# A nanobody against an EthD domain-containing protein

The target is an EthD domain-containing protein from Auriculariales sp. MPI-PUGE-AT-0066.

Target sequence: MPHVAYFVYPNTPGARFDIEYYNTTHFQLLESHWKHLGLESWSVTSFAGDASAPYVAMGTIVWKDEQSAKIAMTPENGFDKILGDIPNYTDIKPIAFAGPQTARSA

Starting nanobody, numbered sequentially: QVQLVESGGGLVQAEGSLRLSCLVSGDSLDALLLGWYRQAPGKQREFVARILFTGTKNYADSVRGRFTISKDNSKKTLYLQMGSLQPEDTAVYYCRLSSLGDYWGQGTQVTVSS

All structures and binding effects here are computed rather than measured, so experiments could tell a different story.

## The target's Lys93 and its surroundings

Round 1 tries L100V in CDR3, and computed binding stays about level. The binder's Leu100 rests against target Asp91, while valine also touches Ile86 and Lys93. Either aliphatic side chain seems acceptable, and the starting sequence remains the working design.

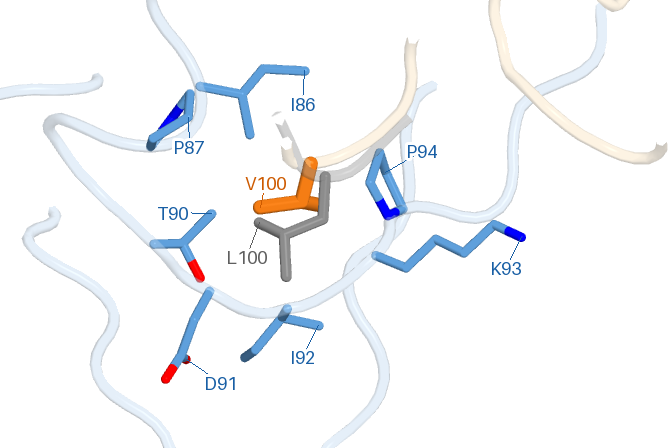
L100V near target Ile86, Asp91 and Lys93, with the old side chain gray, the new one orange and target residues blue. In every panel, a dashed line is a polar contact in that particular model; the description keeps to bonds found in a majority of the models.

In round 2, S28N+D30Y+F53H+G101A is predicted to bind far worse. The binder's Ser28 was hydrogen-bonded to target Lys93, Asp30 grazed that lysine, and Gly101 had no steady partner. Its Phe53 lay against target Phe7, Met73, Phe79, Ala96 and Phe97. The variant cannot be placed reliably. Polar histidine on that hydrophobic patch is a plausible cause, but no mutation is isolated.

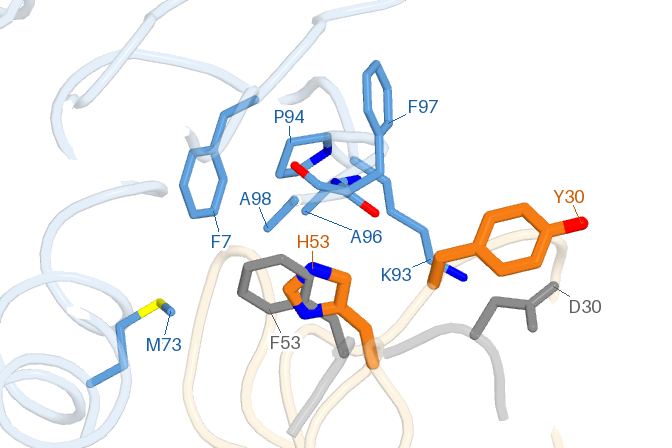
F53H and D30Y laid onto the earlier pose, near target Phe7, Met73 and Lys93.

Round 3 makes D102S in CDR3, and computed binding goes down. The binder's Asp102 had no lasting target contact, yet the variant's position becomes uncertain. The contacts do not explain this, and aspartate stays.

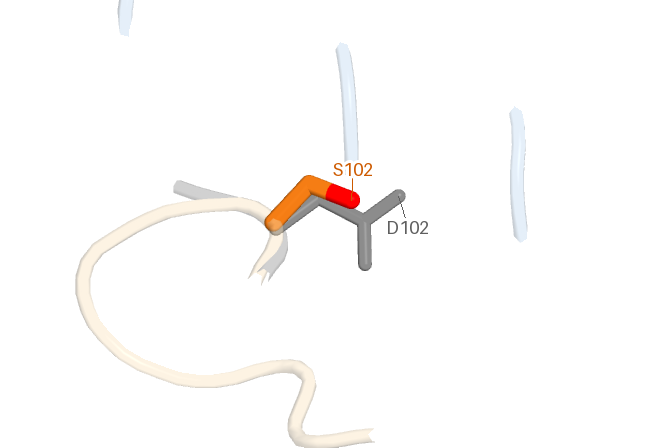
D102S laid onto the earlier pose, with no target residue close enough to draw.

## The target's helical face, from Asp80 to Pro87

S98H, in round 4, is predicted to stabilize the complex. In CDR3, Ser98 only brushed target Leu83, whereas histidine lies against Leu83 and Asp80 and hydrogen-bonds to the latter. Its ring probably fills space that serine left empty. Elsewhere, binder Leu33 gains target Pro75 and Leu100 gains Ile86 and Pro87, though Leu52 loses Met73. This becomes the working design.

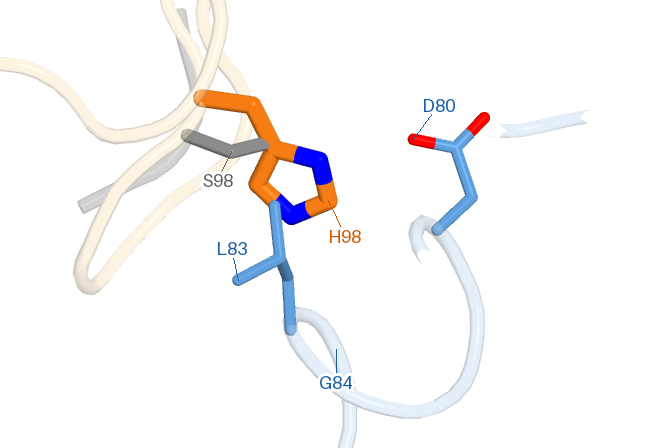
S98H beside target Asp80, Leu83 and Gly84.

With L33M in round 5, the nanobody is predicted to bind worse. Leu33, in CDR1, touched target Pro75, and methionine adds Phe79, Asp80 and Leu83, while binder Leu100 loses target Pro87. More contact need not mean a better fit, and the longer side chain may disturb neighboring loops. Leucine is kept.

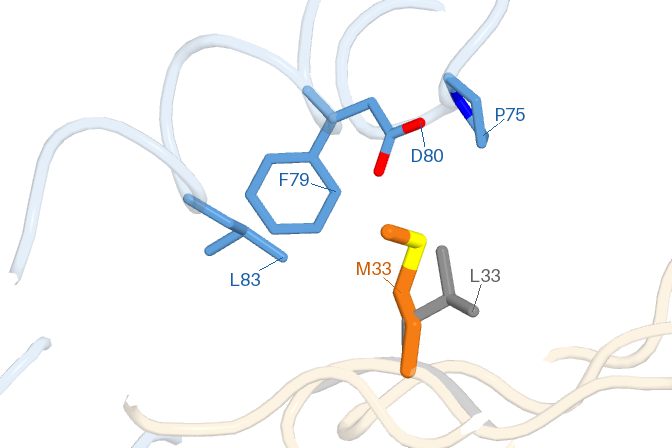
L33M among target Pro75, Phe79, Asp80 and Leu83.

Round 6 tests R96Y, which is predicted to diminish binding sharply. Arg96 in CDR3 formed a salt bridge with target Asp80, and the tyrosine variant has no dependable placement. Neutral tyrosine cannot replace that charge pairing, which likely anchors the loop.

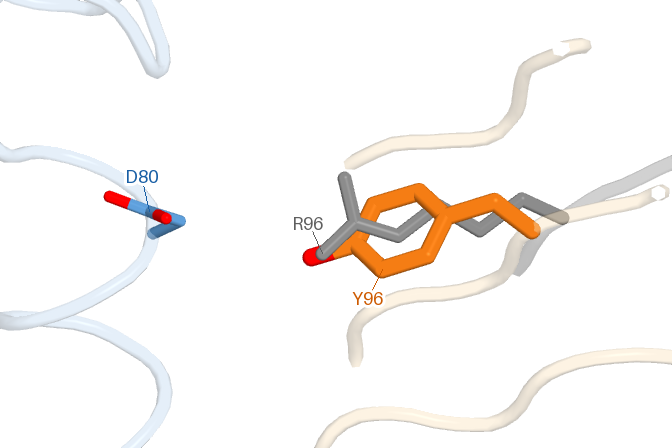
R96Y beside target Asp80.

For L100R, in round 7, computed binding goes down steeply. The binder's Leu100 sat against target Ile86, Pro87 and Asp91, and with arginine no convincing arrangement emerges. Despite the nearby aspartate, a long cation probably suits this partly hydrophobic site poorly, especially with target Lys93 close by.

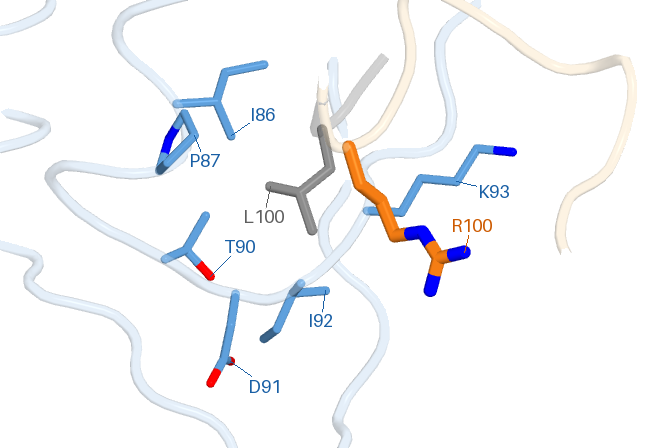
L100R laid onto the earlier pose, near target Ile86, Pro87, Asp91 and Lys93.

Round 8 brings H98V, predicted to destabilize the complex. Valine still touches target Leu83 but gives up histidine's contact and hydrogen bond with Asp80. Binder Arg50 trades a salt bridge with target Glu76 for a hydrogen bond to the Met73 backbone, while binder Leu33 and Leu100 lose Pro75 and Ile86, respectively. Hydrophobicity alone appears insufficient at position 98, so histidine stays.

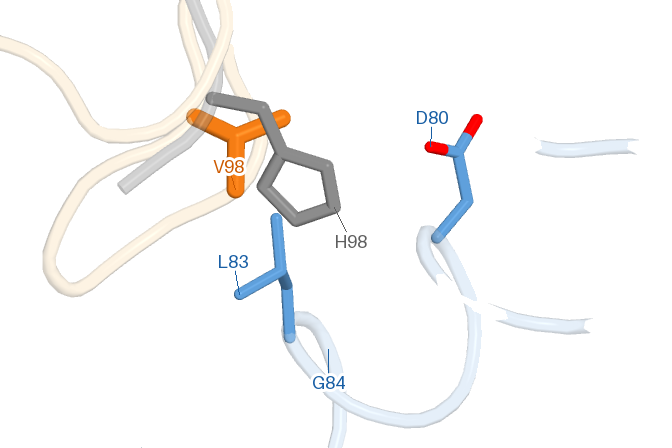
H98V beside target Asp80, Leu83 and Gly84.

## The target's stretch from Leu83 to Lys93

In round 9, G101Y is predicted to boost binding. Gly101 in CDR3 had no steady contact, but tyrosine settles against target Pro87, and aromatic rings often pair well with proline. That gain apparently outweighs binder His98 losing target Asp80 and Leu100 losing Ile86. Tyr101 joins the working design.

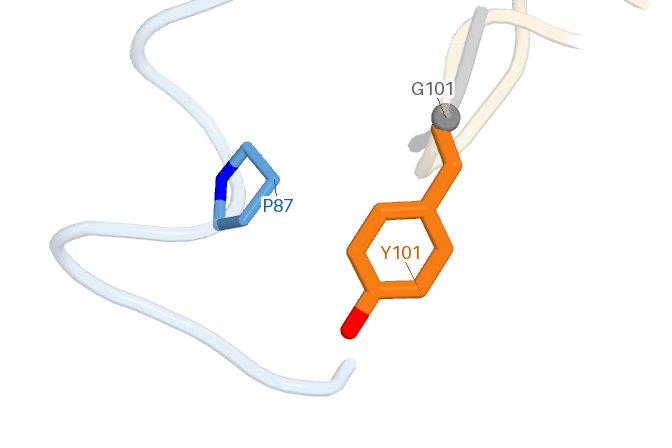
G101Y beside target Pro87.

Round 10 combines T54D+S99D+L100V+D102S, and computed binding goes up. Binder Asp99 keeps serine's contact with target Lys93 and adds a salt bridge. Val100 meets target Ile86, Pro87 and Asp91, where leucine met Asp91 and Lys93. Binder position 54 still only skims target Met73 and Ala98, and position 102 still lacks a partner. Binder Leu32, Leu33 and Phe47 gain target Pro94, Leu83 and Pro75, respectively, while Arg50 loses Glu76.

The new salt bridge is an appealing explanation, since alone, in the starting design, L100V was neutral and D102S unfavorable. Still, credit belongs to the set, and all four mutations enter the working design.

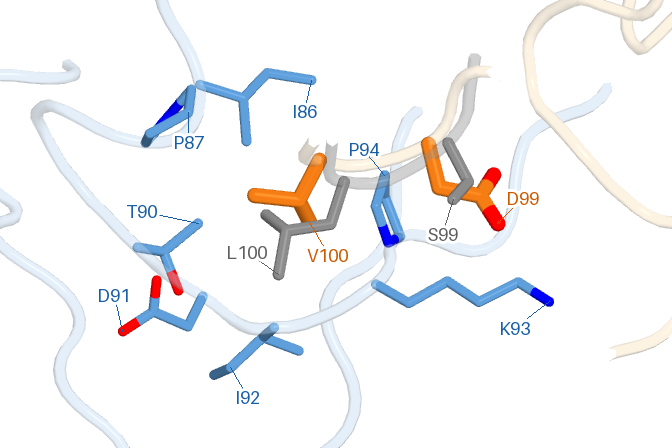
L100V and S99D near target Ile86, Pro87, Asp91 and Lys93.

D99W, in round 11, is predicted to destabilize the complex severely. The binder's Asp99 was paired with target Lys93, and the tryptophan variant cannot be positioned with any certainty. Serine was tolerated here, so bulk probably matters as well as the lost charge.

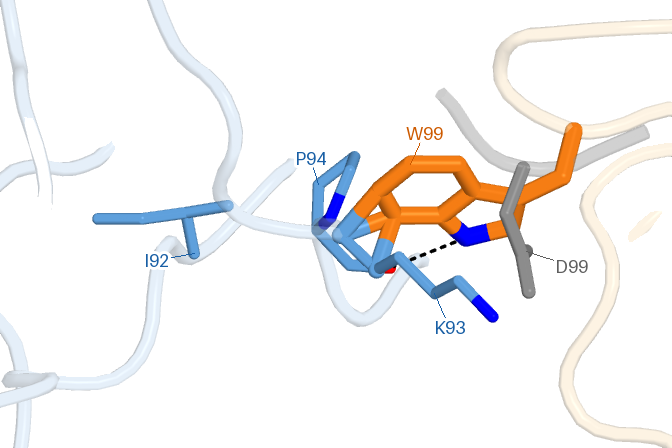
D99W near target Ile92, Lys93 and Pro94.

Round 12 tries L33F, and the variant is predicted to bind worse. Phenylalanine touches target Leu83 just as leucine did, but binder Asp99 loses its salt bridge to target Lys93, which Val100 now contacts. Like methionine, the ring may nudge CDR3 out of place, and Leu33 is retained.

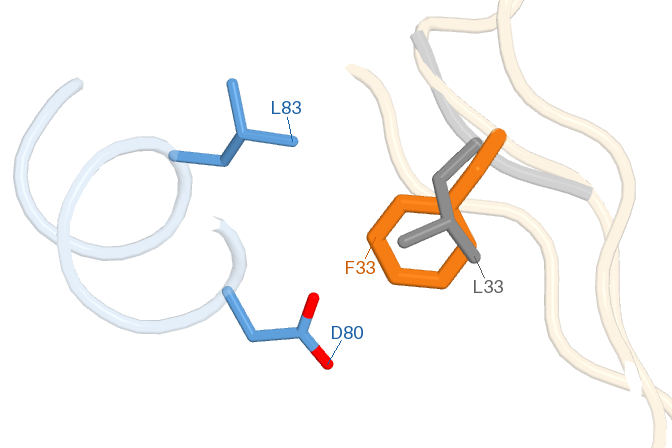
L33F beside target Asp80 and Leu83.

## The hydrophobic surface around target Phe7 and Leu83

With F53K in round 13, computed binding goes down drastically. Phe53, in CDR2, lay against target Phe7, Met73, Phe79, Ala96 and Phe97, and the lysine variant finds no reliable placement. Removing the ring and putting a charge among nonpolar side chains is likely costly.

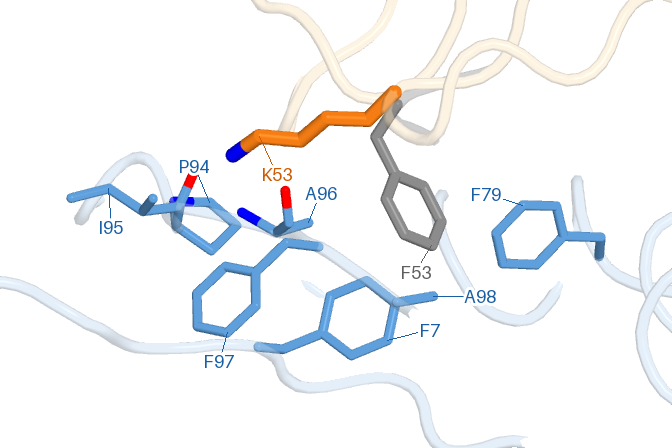
F53K laid onto the earlier pose, near target Phe7, Phe79, Ala96 and Phe97.

H98Q, in round 14, is predicted to diminish binding. By now the binder's His98 touches target Leu83 and hydrogen-bonds to its backbone. Glutamine keeps the contact but loses the bond, while binder Arg50 and Val100 pick up target Thr74 and Lys93, respectively. Histidine stays, perhaps favored because its rigid ring presents a hydrogen-bonding group better than serine or glutamine does, and valine has none.

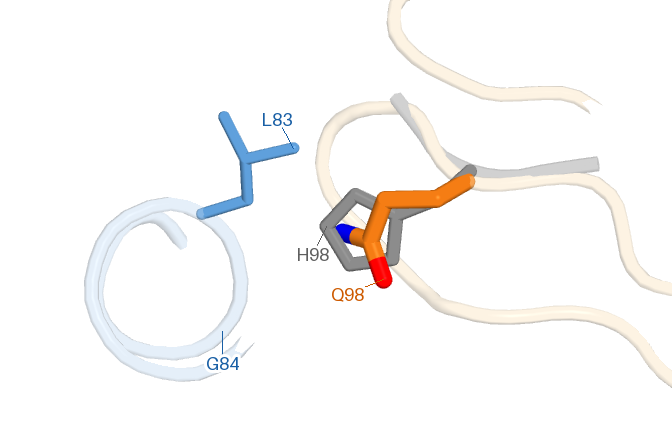
H98Q beside target Leu83 and Gly84.

Round 15 makes L32M+L52E+D54Y+T56W, which is predicted to bind much worse. Binder Leu32 touched target Phe7, Leu83 and Pro94, Leu52 touched Phe79, Asp54 skimmed Met73 and Ala98, and Thr56 met Lys70. The variant's placement is unresolved. A charge beside Phe79 or crowding by the new rings could be responsible, but these effects cannot be separated.

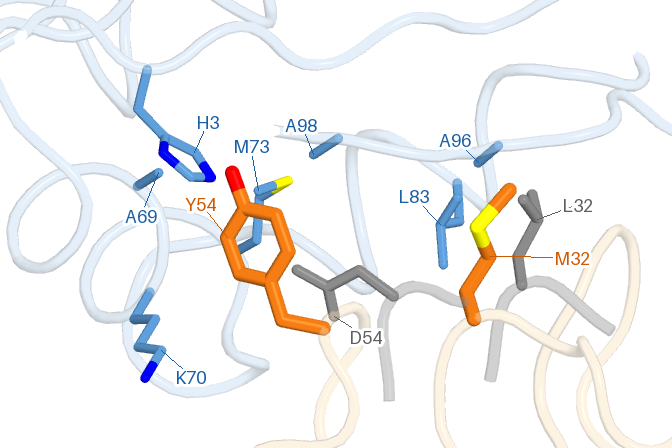
L32M and D54Y near target Lys70, Met73, Leu83 and Ala98.

In round 16, D27G+L32F+F53Y+N58S is predicted to diminish binding greatly. Binder Asp27 had a salt bridge to target Lys93, Leu32 and Phe53 shared the surface around Phe7, and Asn58 touched Pro75. No trustworthy arrangement appears. Glycine removes the charge pair and both new side chains near Phe7 are larger, but individual blame is unknown.

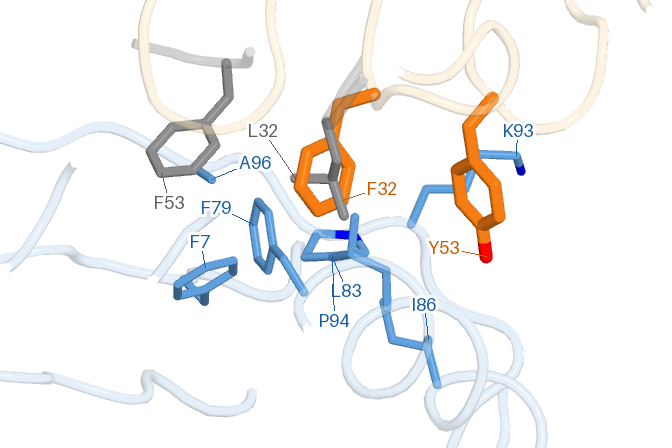
L32F and F53Y near target Phe7, Phe79, Leu83 and Pro94.

## The whole interface

The best design is the one from round 10, carrying T54D+S98H+S99D+L100V+G101Y+D102S. It is predicted to bind far better than the start, with a confidently modelled interface.

Final sequence: QVQLVESGGGLVQAEGSLRLSCLVSGDSLDALLLGWYRQAPGKQREFVARILFDGTKNYADSVRGRFTISKDNSKKTLYLQMGSLQPEDTAVYYCRLHDVYSYWGQGTQVTVSS

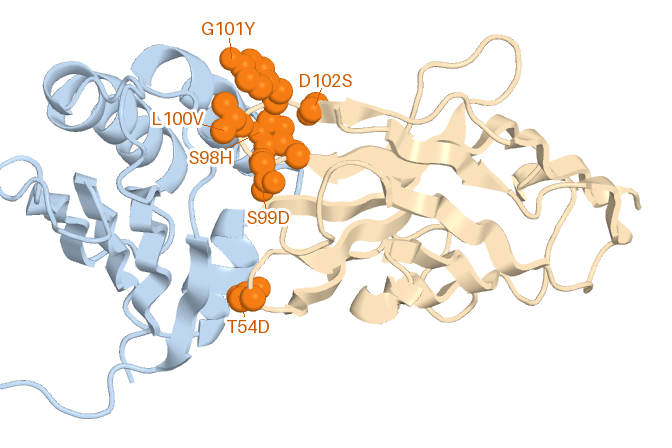
The final complex, with the target pale blue, the binder pale orange and side chains that differ from the start as orange spheres.

The predictions favor a hydrophobic center, with binder Phe53 on the target's Phe7, Met73 and Phe79 patch and leucines at 32, 33 and 52 alongside. They also favor complementary charges: binder Arg96, joined by Arg50, pairs with target Asp80, while binder Asp27 and Asp99 pair with Lys93. In CDR3, the preferred residues are histidine at 98 against target Leu83, valine or leucine at 100 near Ile86, and tyrosine at 101, which covers Pro87 and hydrogen-bonds to Asp91 in the final model.

The predictions disfavor positive charge at binder positions 53 and 100, replacing Arg96 with tyrosine, a bulky ring at 99, and side chains longer or bulkier than leucine at 33.